The target is a ribosome-associated protein of the HPF/RaiA family from Cytophagales, possibly one domain of it: MKIEFHTEKDANGGKKSADSYIYKIESALEPFREVITHLDAHLSDEDPAHTGVNTKKCKLEIRLENRKPIAVTDQSDTYEKAIDNALIKLTASLNDFG
The binder is a nanobody (VHH), which starts as: QVQLQESGGGLVQAGGSLRLSCTVSGRTSGFIILGWFRQAAGKGREFVAAMQWISGKTYHTDSVKGRFTISKDSAKNTMYLQMNSLKPEDTAVYYCAHLRYDPFSRDNFIPTNWGQGTQVTVSS

Backbone model:
């Protein structure tokens, strides 16, 4: 499984934060490692409702061998929570895909 | 929805072996996770083993590791639990289940649908 990070800005001070997020994603998707070929992660700070809360967005998109891609999003008060919640949605989609 | 039917339970002496079967029917894509749980009298259901169907990757609880082996026959849509070196403590109703994976819960494999169960009794 190859993971690519795409961020509008370095959320937590650079390469160390990205490596930590990559480790989290790899660990959370361990049962599906052999069936996922590629994962794109997009982190952004968005506030379309102008609330000032829950502005950290994570989008995860996976490519599966010989299957349609799956994409999920979540928005929370931290990137860690947005990533965690997106991973929960992604694993649920993988379980329901079968 | 996935339907599950267990078979192969029975009475066996300590140190013996038994193979359980779980026939799977209904809609499957092959990305599903299937597993075995067991429930001893007066206790809750506990995780025994799981398998990601396509990859064949397996997971076992520590107390059965090295003694129990989960496997499949894809042509027959059947999952197996081979139980060796059985102990009286393994006495329980064994269930196969369709599992949801939650990477952040205390129990990563969360059952969503169950079979009827098959009794395994290990005498001393």
């Amino acid at each position: 499984m190859k993971i690519e990070f795409h961020t509008e800005k370095d959320a937590n001070g650079g390469k160390k934060s990205a490596d930590s997020y990559i480790y989290k994603i790899e660990s959370a998707l361990e049962p599906f490692r052999e069936v996922i070929t590629h994962l794109d992660a997009h982190l952004s700070d968005e506030d379309p409702a102008h609330t000032g809360v829950n502005t950290k967005k994570c989008k995860l998109e996976i490519r599966l061998e010989n299957r349609k891609p799956i994409a999920v999003t979540d928005q929370s008060d931290t990137y860690e929570k947005a990533i965690d919640n997106a991973l929960i949605k992604l694993t649920a989609s993988l379980n329901d895909f079968g | 929805q996935v339907q599950l039917q267990e078979s192969g339970g029975g009475l066996v002496q300590a140190g013996g072996s038994l193979r359980l079967s779980c026939t799977v029917s209904g809609r499957t894509s092959g990305f599903i996770i299937l597993g075995w749980f067991r429930q001893a009298a007066g206790k809750g259901r506990e995780f025994v083993a799981a398998m990601q169907w396509i990859s064949g990757k397996t997971y076992h609880t520590d107390s059965v590791k090295g003694r129990f082996t989960i496997s499949k026959d894809s042509a027959k849509n059947t999952m197996y639990l081979q139980m060796n070196s059985l102990k009286p403590e393994d006495t329980a109703v064994y269930y196969c289940a369709h599992l949801r994976y939650d990477p952040f819960s205390r129990d990563n494999f969360i059952p969503t649908n169950w079979g009827q169960g098959t009794q395994v009794t290990v005498s001393s």

Residues are numbered sequentially along each chain. The target site combines two helices (Ser27 to Val35 and Asp84 to Leu94) with Leu64, Arg67 and the loop from Asn95 to Gly98. The binder's CDR1 meets mostly that loop, along with Val35, Leu64 and Arg67. Its CDR2 meets the first helix, where Lys57 forms a salt bridge with target Glu30. Its CDR3 reaches both helices, mainly through Tyr101, Pro103 and Phe104.

Every structure here, and every change in binding, is computed rather than measured, and whether any of these designs really binds is unknown. Each round compares a variant with the template, the best design so far.

## Round 1: R27K + F31L + Y101L

In CDR1, Arg27 grazes target Gly98, while Phe31 lies against Val35, Leu64, Arg67 and Phe97. In CDR3, Tyr101 covers Pro31, Phe32 and Thr91, and its backbone hydrogen-bonds to Thr91.

With R27K + F31L + Y101L, the binder is predicted to hold the target less tightly, so the template stays. The model gives no trustworthy placement for the new side chains. Leucine lacks tyrosine's ring and hydroxyl, which may matter at 101, but three mutations together cannot be separated.

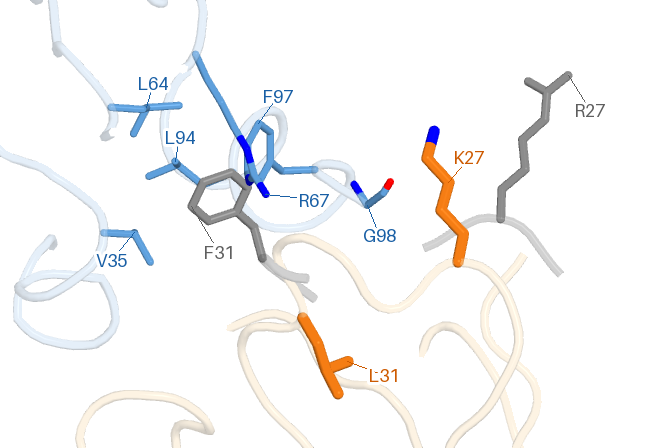
F31L and R27K near target Val35, Leu64, Arg67, Leu94, Phe97 and Gly98, with old side chains gray, new ones orange and target residues blue. The close-ups each come from a single predicted structure, whose polar contacts are dashed; the discussion ignores those that don't recur across predictions.

## Round 2: R27A + Y101L

The same Tyr101 contacts are at stake, and Arg27 is cut back to alanine, removing its charge and its slight touch on Gly98.

The complex formed by the target and the binder bearing R27A + Y101L is likely looser than with the template, which is kept. Again no reliable contacts can be read. The loss of tyrosine's ring is a plausible cause, though R27A may share the blame.

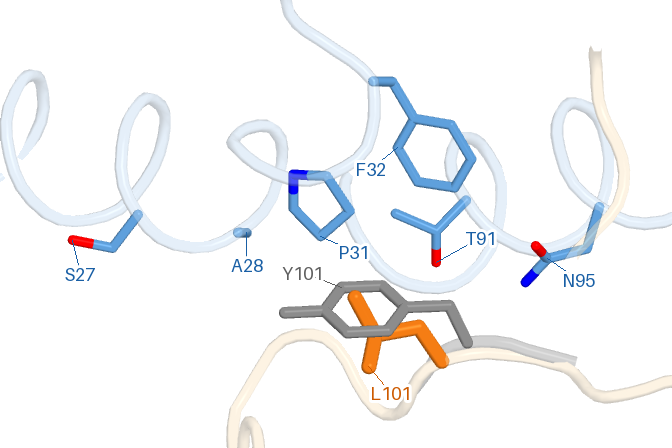
Y101L beside target Ser27, Ala28, Pro31, Phe32, Thr91 and Asn95.

## Round 3: F31L

Here Phe31 changes alone, from an aromatic side chain to a smaller greasy one. The phenylalanine touches Val35, Leu64, Arg67 and Phe97.

The F31L variant is set against the template, and its predicted binding is indistinguishable; the template stays. Leu31 keeps Val35 and Arg67 but loses Leu64 and Phe97. Its remaining greasy character probably suffices.

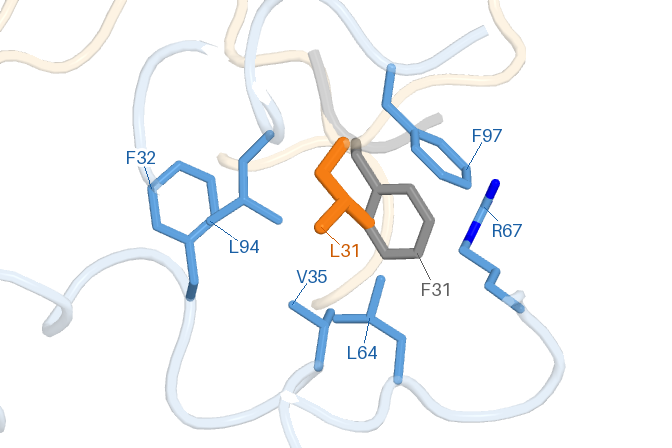
F31L with target Phe32, Val35, Leu64, Arg67, Leu94 and Phe97.

## Round 4: Y101Q

Tyr101, set against Pro31, Phe32 and Thr91, becomes glutamine: polar, flexible and without a ring.

With Y101Q, the binder is expected to bind the target less tightly, and the template is unchanged. No dependable pose emerges for Gln101. As this is a single mutation, the loss belongs to position 101, probably because glutamine cannot replace the aromatic surface.

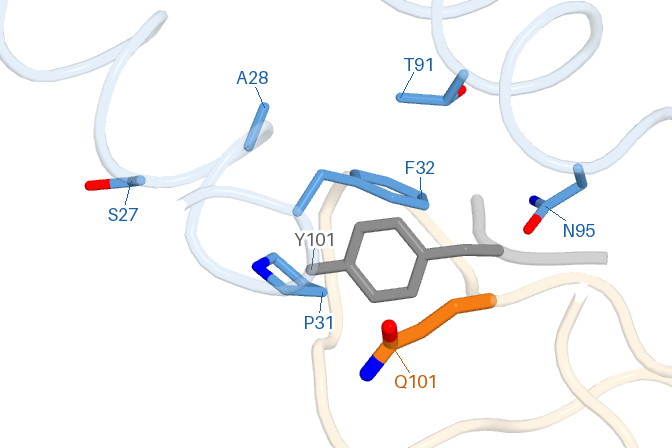
Y101Q and target Ser27, Ala28, Pro31, Phe32, Thr91 and Asn95.

## Round 5: Y101G

Glycine removes the whole Tyr101 side chain, and with it everything that covered Pro31 and Phe32.

The complex formed by the target and the binder bearing Y101G is likely looser than with the template, which carries on. The new contacts are uncertain, but an empty position where a large ring sat is a reasonable explanation.

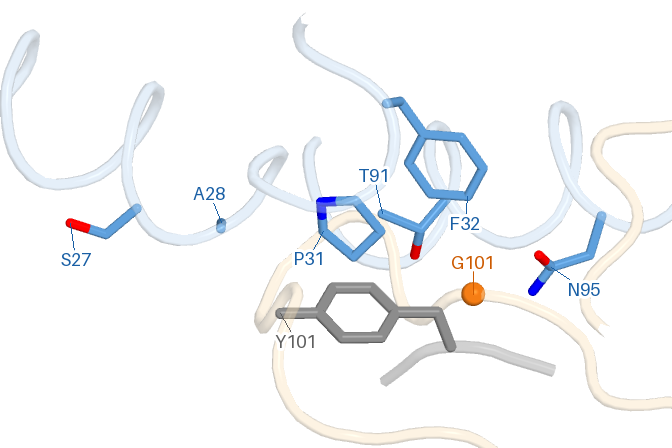
Y101G laid onto the earlier design's pose, with target Ser27, Ala28, Pro31, Phe32, Thr91 and Asn95.

## Round 6: T28S + H98L + Y101H

Thr28 touches Gly98 lightly, and His98 touches Asn95 lightly. Tyr101 keeps its usual contacts with Pro31, Phe32 and Thr91, and now becomes histidine, a smaller and more polar ring.

The T28S + H98L + Y101H variant is set against the template, and its predicted binding is inferior, so the template remains. None of the three new residues is placed reliably. Histidine's smaller, more polar ring may suit this spot poorly, but the mutations came as a group.

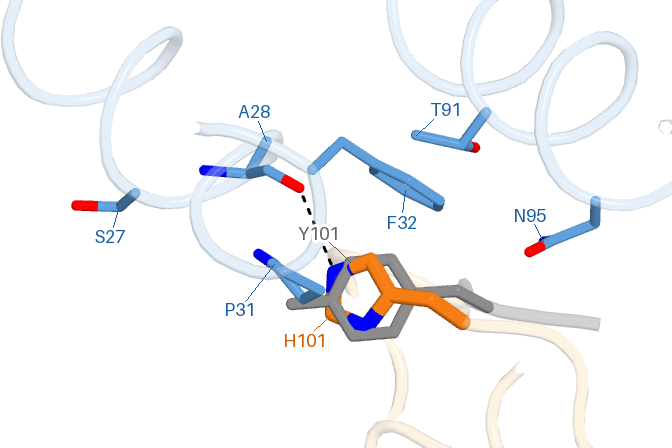
Y101H with target Ser27, Ala28, Pro31, Phe32, Thr91 and Asn95.

## Round 7: F31S + Q52F + K57Y

Phe31 gives way to small, polar serine. Gln52, which skims Pro31, Phe32 and Val35, becomes phenylalanine. Lys57 trades its salt bridge with Glu30 for an uncharged tyrosine.

With F31S + Q52F + K57Y, the binder is predicted to bind the target less tightly, and the template holds. No new contact is clear. Losing a greasy residue at 31 and a positive charge at 57 could each hurt, but the round cannot say which does.

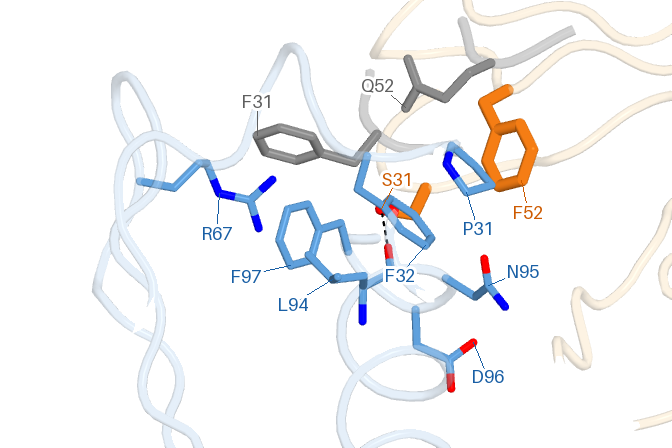
F31S and Q52F near target Pro31, Phe32, Arg67, Leu94, Asn95, Asp96 and Phe97.

## Round 8: S29R

Ser29 sits against Phe97 and Gly98, and its side chain hydrogen-bonds to the backbone of Phe97. Arginine is much larger and positively charged.

The complex formed by the target and the binder bearing S29R is likely no different from the template, which stays. Arg29 keeps only Gly98, and Phe31 loses Arg67. Elsewhere, Lys57 gains a salt bridge with Glu34 but comes close to the like-charged Arg33. These gains and losses may roughly cancel.

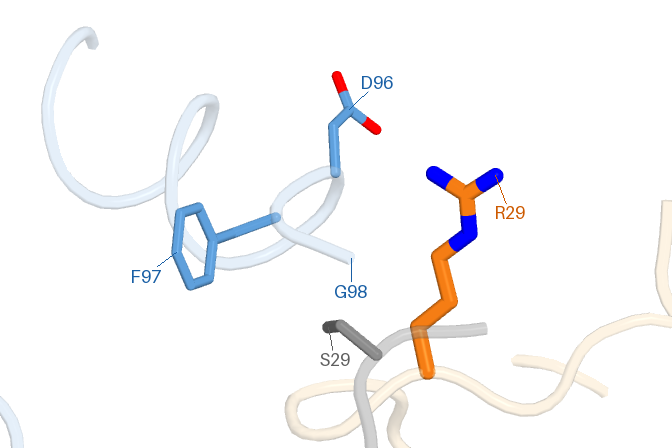
S29R beside target Asp96, Phe97 and Gly98.

## Round 9: I54Y + Y59V

Both positions are in CDR2. Ile54 rests on Val35, and the Tyr59 side chain hydrogen-bonds to Glu30, which valine cannot do.

The I54Y + Y59V variant is set against the template, and its binding is predicted to be inferior; the template is retained. The pose is too uncertain to show new contacts. The lost hydrogen bond may contribute, but I54Y cannot be ruled out.

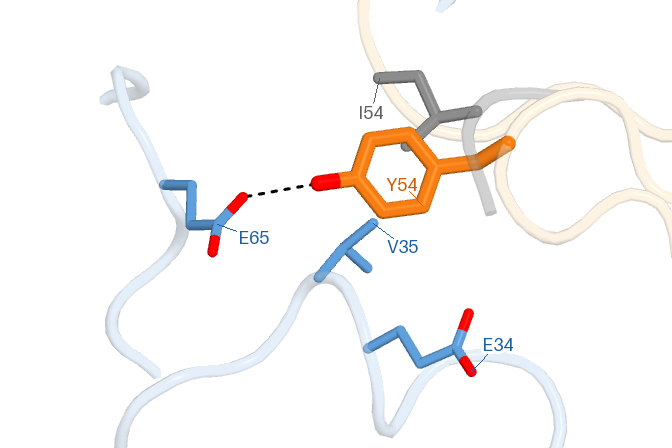
I54Y with target Glu34, Val35 and Glu65.

## Round 10: S29G + I32V

Ser29 loses its side chain, and with it the hydrogen bond to Phe97. Ile32, which only brushes Asn95, becomes the slightly smaller valine.

With S29G + I32V, the binder is expected to bind the target just as tightly, so the template does not change. Gly29 still grazes Phe97 and Gly98, and Val32 grazes Leu94 and Asn95. The serine's hydrogen bond seems to add little, at least in this pairing.

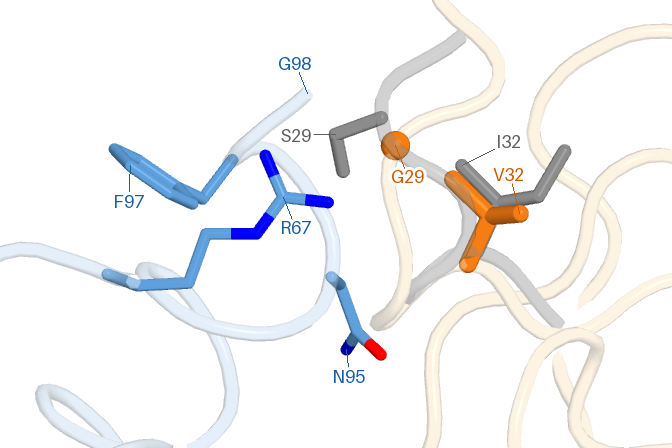
S29G and I32V near target Arg67, Asn95, Phe97 and Gly98.

## Round 11: P103R

Pro103 sits against Ala28 and Thr91, one from each helix. Arginine brings length and a positive charge.

The complex formed by the target and the binder bearing P103R is likely looser than with the template, which is kept. Arg103 has no reliable placement. A long charged side chain probably fits poorly where a compact, uncharged one sat.

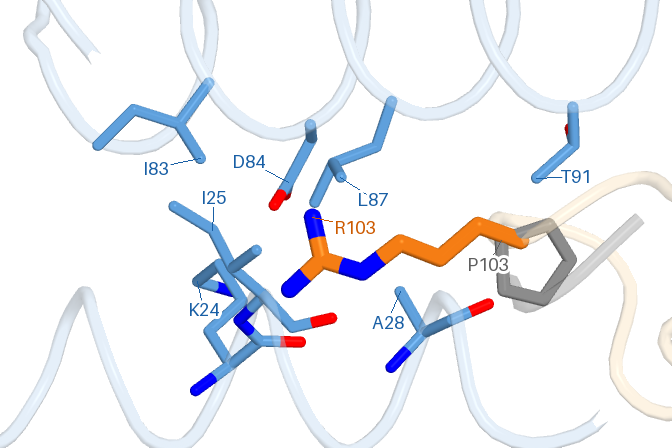
P103R laid onto the earlier design's pose, with target Lys24, Ile25, Ala28, Ile83, Asp84, Leu87 and Thr91.

## Round 12: T28G + L99Y + F104W

Thr28 and Leu99 make only light contact, with Gly98 and Asn95 respectively. Phe104 is more involved, lying against Asp84, Leu87 and Ile88 on the second helix. Tryptophan is larger still.

The T28G + L99Y + F104W variant is set against the template, and its binding is predicted to be inferior; the template stands. With no clear pose, the contacts do not explain the result or single out a mutation.

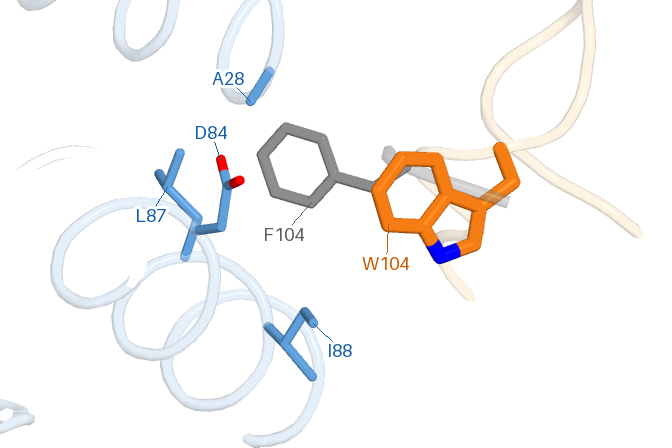
F104W beside target Ala28, Asp84, Leu87 and Ile88.

## Round 13: R100Y

Arg100, next to the important Tyr101, rests on Asn95. Tyrosine replaces its charge with an aromatic ring.

With R100Y, the binder is predicted to bind the target more tightly, and it becomes the new template. Tyr100 touches the same Asn95, so its own contacts do not explain the gain. Nearby, though, Tyr101 now reaches Ala28 and hydrogen-bonds to its backbone, and Phe109 meets Pro31. The benefit may come through these neighbors.

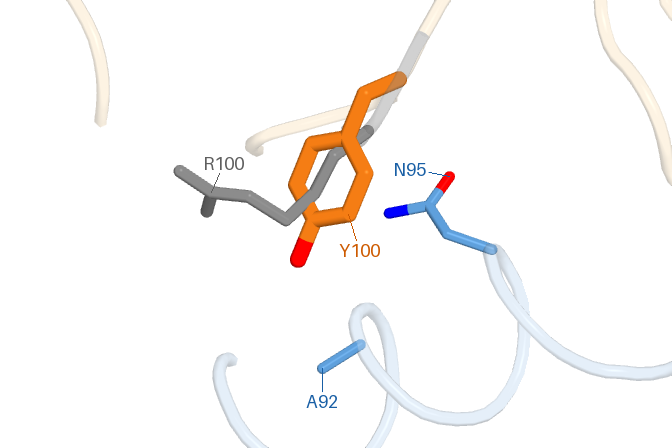
R100Y with target Ala92 and Asn95.

## Round 14: F31L + K57R

F31L returns on the new template, where Phe31 still meets Val35, Leu64, Arg67 and Phe97. It is joined by K57R, which keeps the positive charge that pairs with Glu30.

The complex formed by the target and the binder bearing F31L + K57R is likely tighter than with the template, and is carried forward. Arg57 forms salt bridges with both Glu30 and Glu34, and Leu31 gains a backbone-to-backbone hydrogen bond with Phe97. The second salt bridge is a likely help, but K57R was not tested alone.

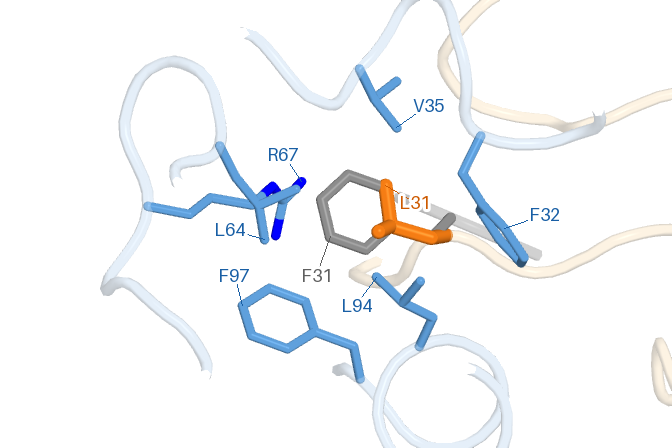
F31L and target Phe32, Val35, Leu64, Arg67, Leu94 and Phe97.

## Round 15: Y100R

This mutation restores the original arginine at 100, in the improved setting. Tyr100 lies against Asn95.

The Y100R variant is set against the template, and its predicted binding is far inferior; the template keeps tyrosine. Arg100 still touches Asn95, but Tyr101 loses Ala28, including the hydrogen bond to its backbone, and Thr91. This mirrors Round 13 and again suggests an effect through Tyr101.

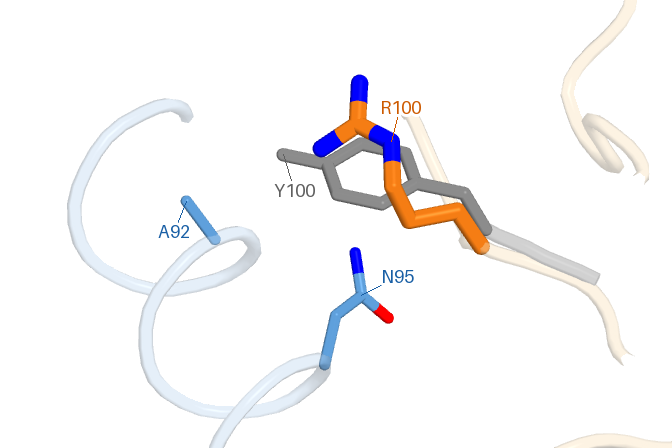
Y100R near target Ala92 and Asn95.

## Round 16: R57K + Y101H

Arg57 bridges Glu30 and Glu34 and also touches Pro31. Tyr101 covers Ala28, Pro31, Phe32 and Thr91, with its side chain hydrogen-bonded to the backbone of Ala28.

With R57K + Y101H, the binder is predicted to bind the target much less tightly, so the template stays. Neither new residue is placed with confidence. Lysine keeps the charge at 57, so losing tyrosine at 101 may weigh more, though the pair leaves this open.

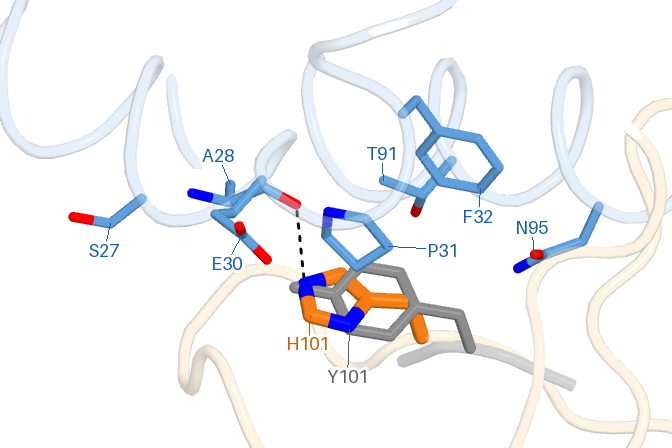
Y101H with target Ser27, Ala28, Glu30, Pro31, Phe32, Thr91 and Asn95.

## Round 17: R57Y + Y101L

The same two positions change again. Tyrosine removes the charge facing Glu30 and Glu34, and leucine removes the ring and hydroxyl at 101.

The complex formed by the target and the binder bearing R57Y + Y101L is likely far looser than with the template, which is retained. No new contacts can be trusted. Lost charge pairing and lost aromatic surface are both plausible causes.

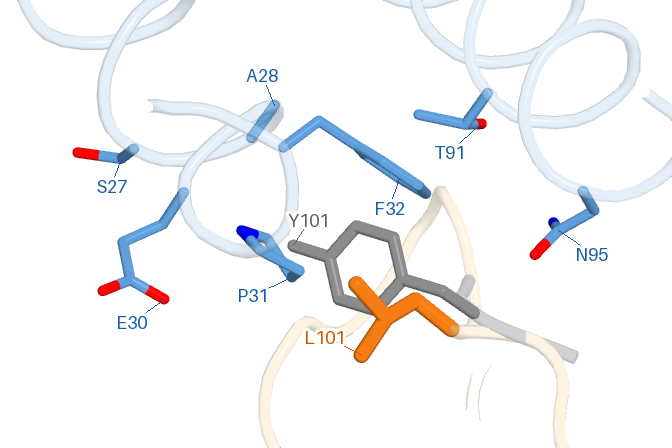
Y101L laid onto the earlier design's pose, with target Ser27, Ala28, Glu30, Pro31, Phe32, Thr91 and Asn95.

## Round 18: S29D + G30R + Y59F

Ser29 touches Gly98, and its backbone hydrogen-bonds to Arg67. Gly30 only grazes Phe97 and Gly98. Tyr59 lies against Glu30 and Pro31 and hydrogen-bonds to Glu30; phenylalanine keeps the ring but drops the hydroxyl.

The S29D + G30R + Y59F variant is set against the template, and its binding is predicted to be far superior; it becomes the new template. Arg30 now lies along Asp96, Phe97 and Gly98, Arg27 forms a salt bridge with Asp96, and Phe59 keeps Glu30 and Pro31. Positive charge near Asp96 probably helps, but no single mutation can claim the gain.

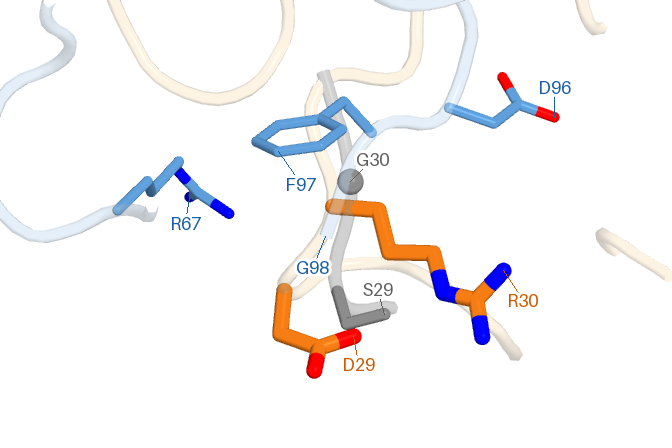
G30R and S29D beside target Arg67, Asp96, Phe97 and Gly98.

## Round 19: L31N + R57Y + F104W

Leu31 touches Val35, Arg67 and Phe97, Arg57 bridges Glu30 and Glu34, and Phe104 lies against Asp84, Leu87 and Ile88. The replacements are polar, uncharged and larger, in that order.

With L31N + R57Y + F104W, the binder is predicted to bind the target much less tightly, and the template remains. Asn31 keeps Phe97 but loses Val35 and Arg67. Tyr57 hydrogen-bonds to Glu30 but has no salt bridge, while Trp104 keeps the contacts of Phe104. The lost charge pairing is a likely factor, though not an isolated one.

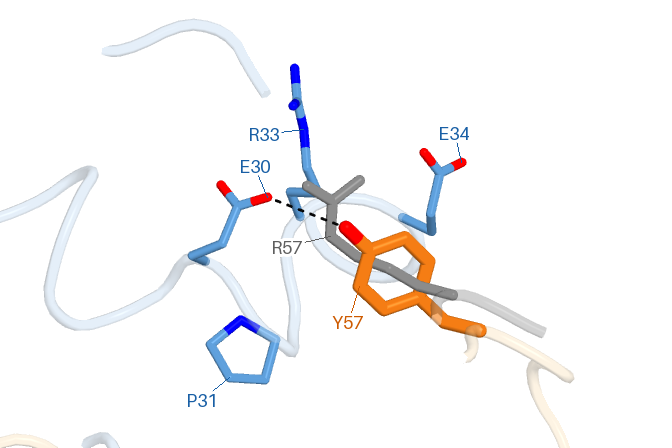
R57Y with target Glu30, Pro31, Arg33 and Glu34.

## The design that results

The best design overall is the Round 18 variant, predicted to bind far more tightly than the starting one: QVQLQESGGGLVQAGGSLRLSCTVSGRTDRLIILGWFRQAAGKGREFVAAMQWISGRTFHTDSVKGRFTISKDSAKNTMYLQMNSLKPEDTAVYYCAHLYYDPFSRDNFIPTNWGQGTQVTVSS

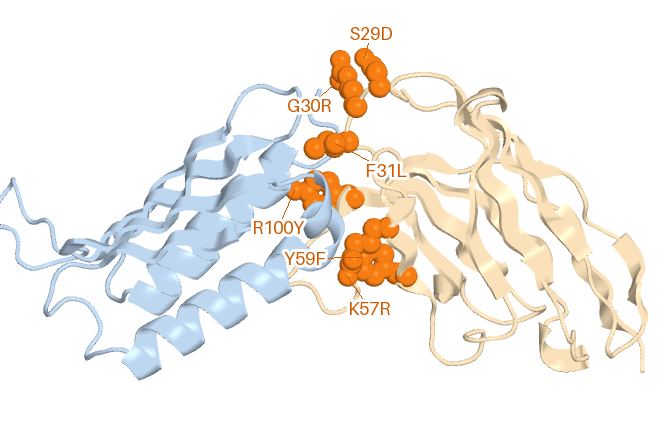
The whole final complex, with the target pale blue, the binder pale orange and the side chains that differ from the start shown as orange spheres.

## What this target wants from a binder

The predictions favor a tyrosine at 101 above all. Glutamine and glycine each weaken binding alone, and leucine and histidine appear only in weaker variants. Position 100 also favors tyrosine over arginine, in both directions of the swap, apparently by helping Tyr101.

At 57, facing Glu30 and Glu34, a positive charge looks best. Arginine is in the best design, and tyrosine appears only in variants that lose, though always with other mutations. At 31, a greasy side chain suits the site: phenylalanine and leucine are interchangeable when tested alone, while serine and asparagine appear only in losing groups.

Near Asp96, the predictions favor positive charge from Arg27 and Arg30, with Asp29 and Phe59 as untested partners in that gain. Position 29 itself tolerates arginine, and also glycine when paired with I32V.

Against the second helix, compact Pro103 is favored over a long charged arginine. Phe104 is the safer choice, since tryptophan appears only in losing groups, but its own effect remains unknown.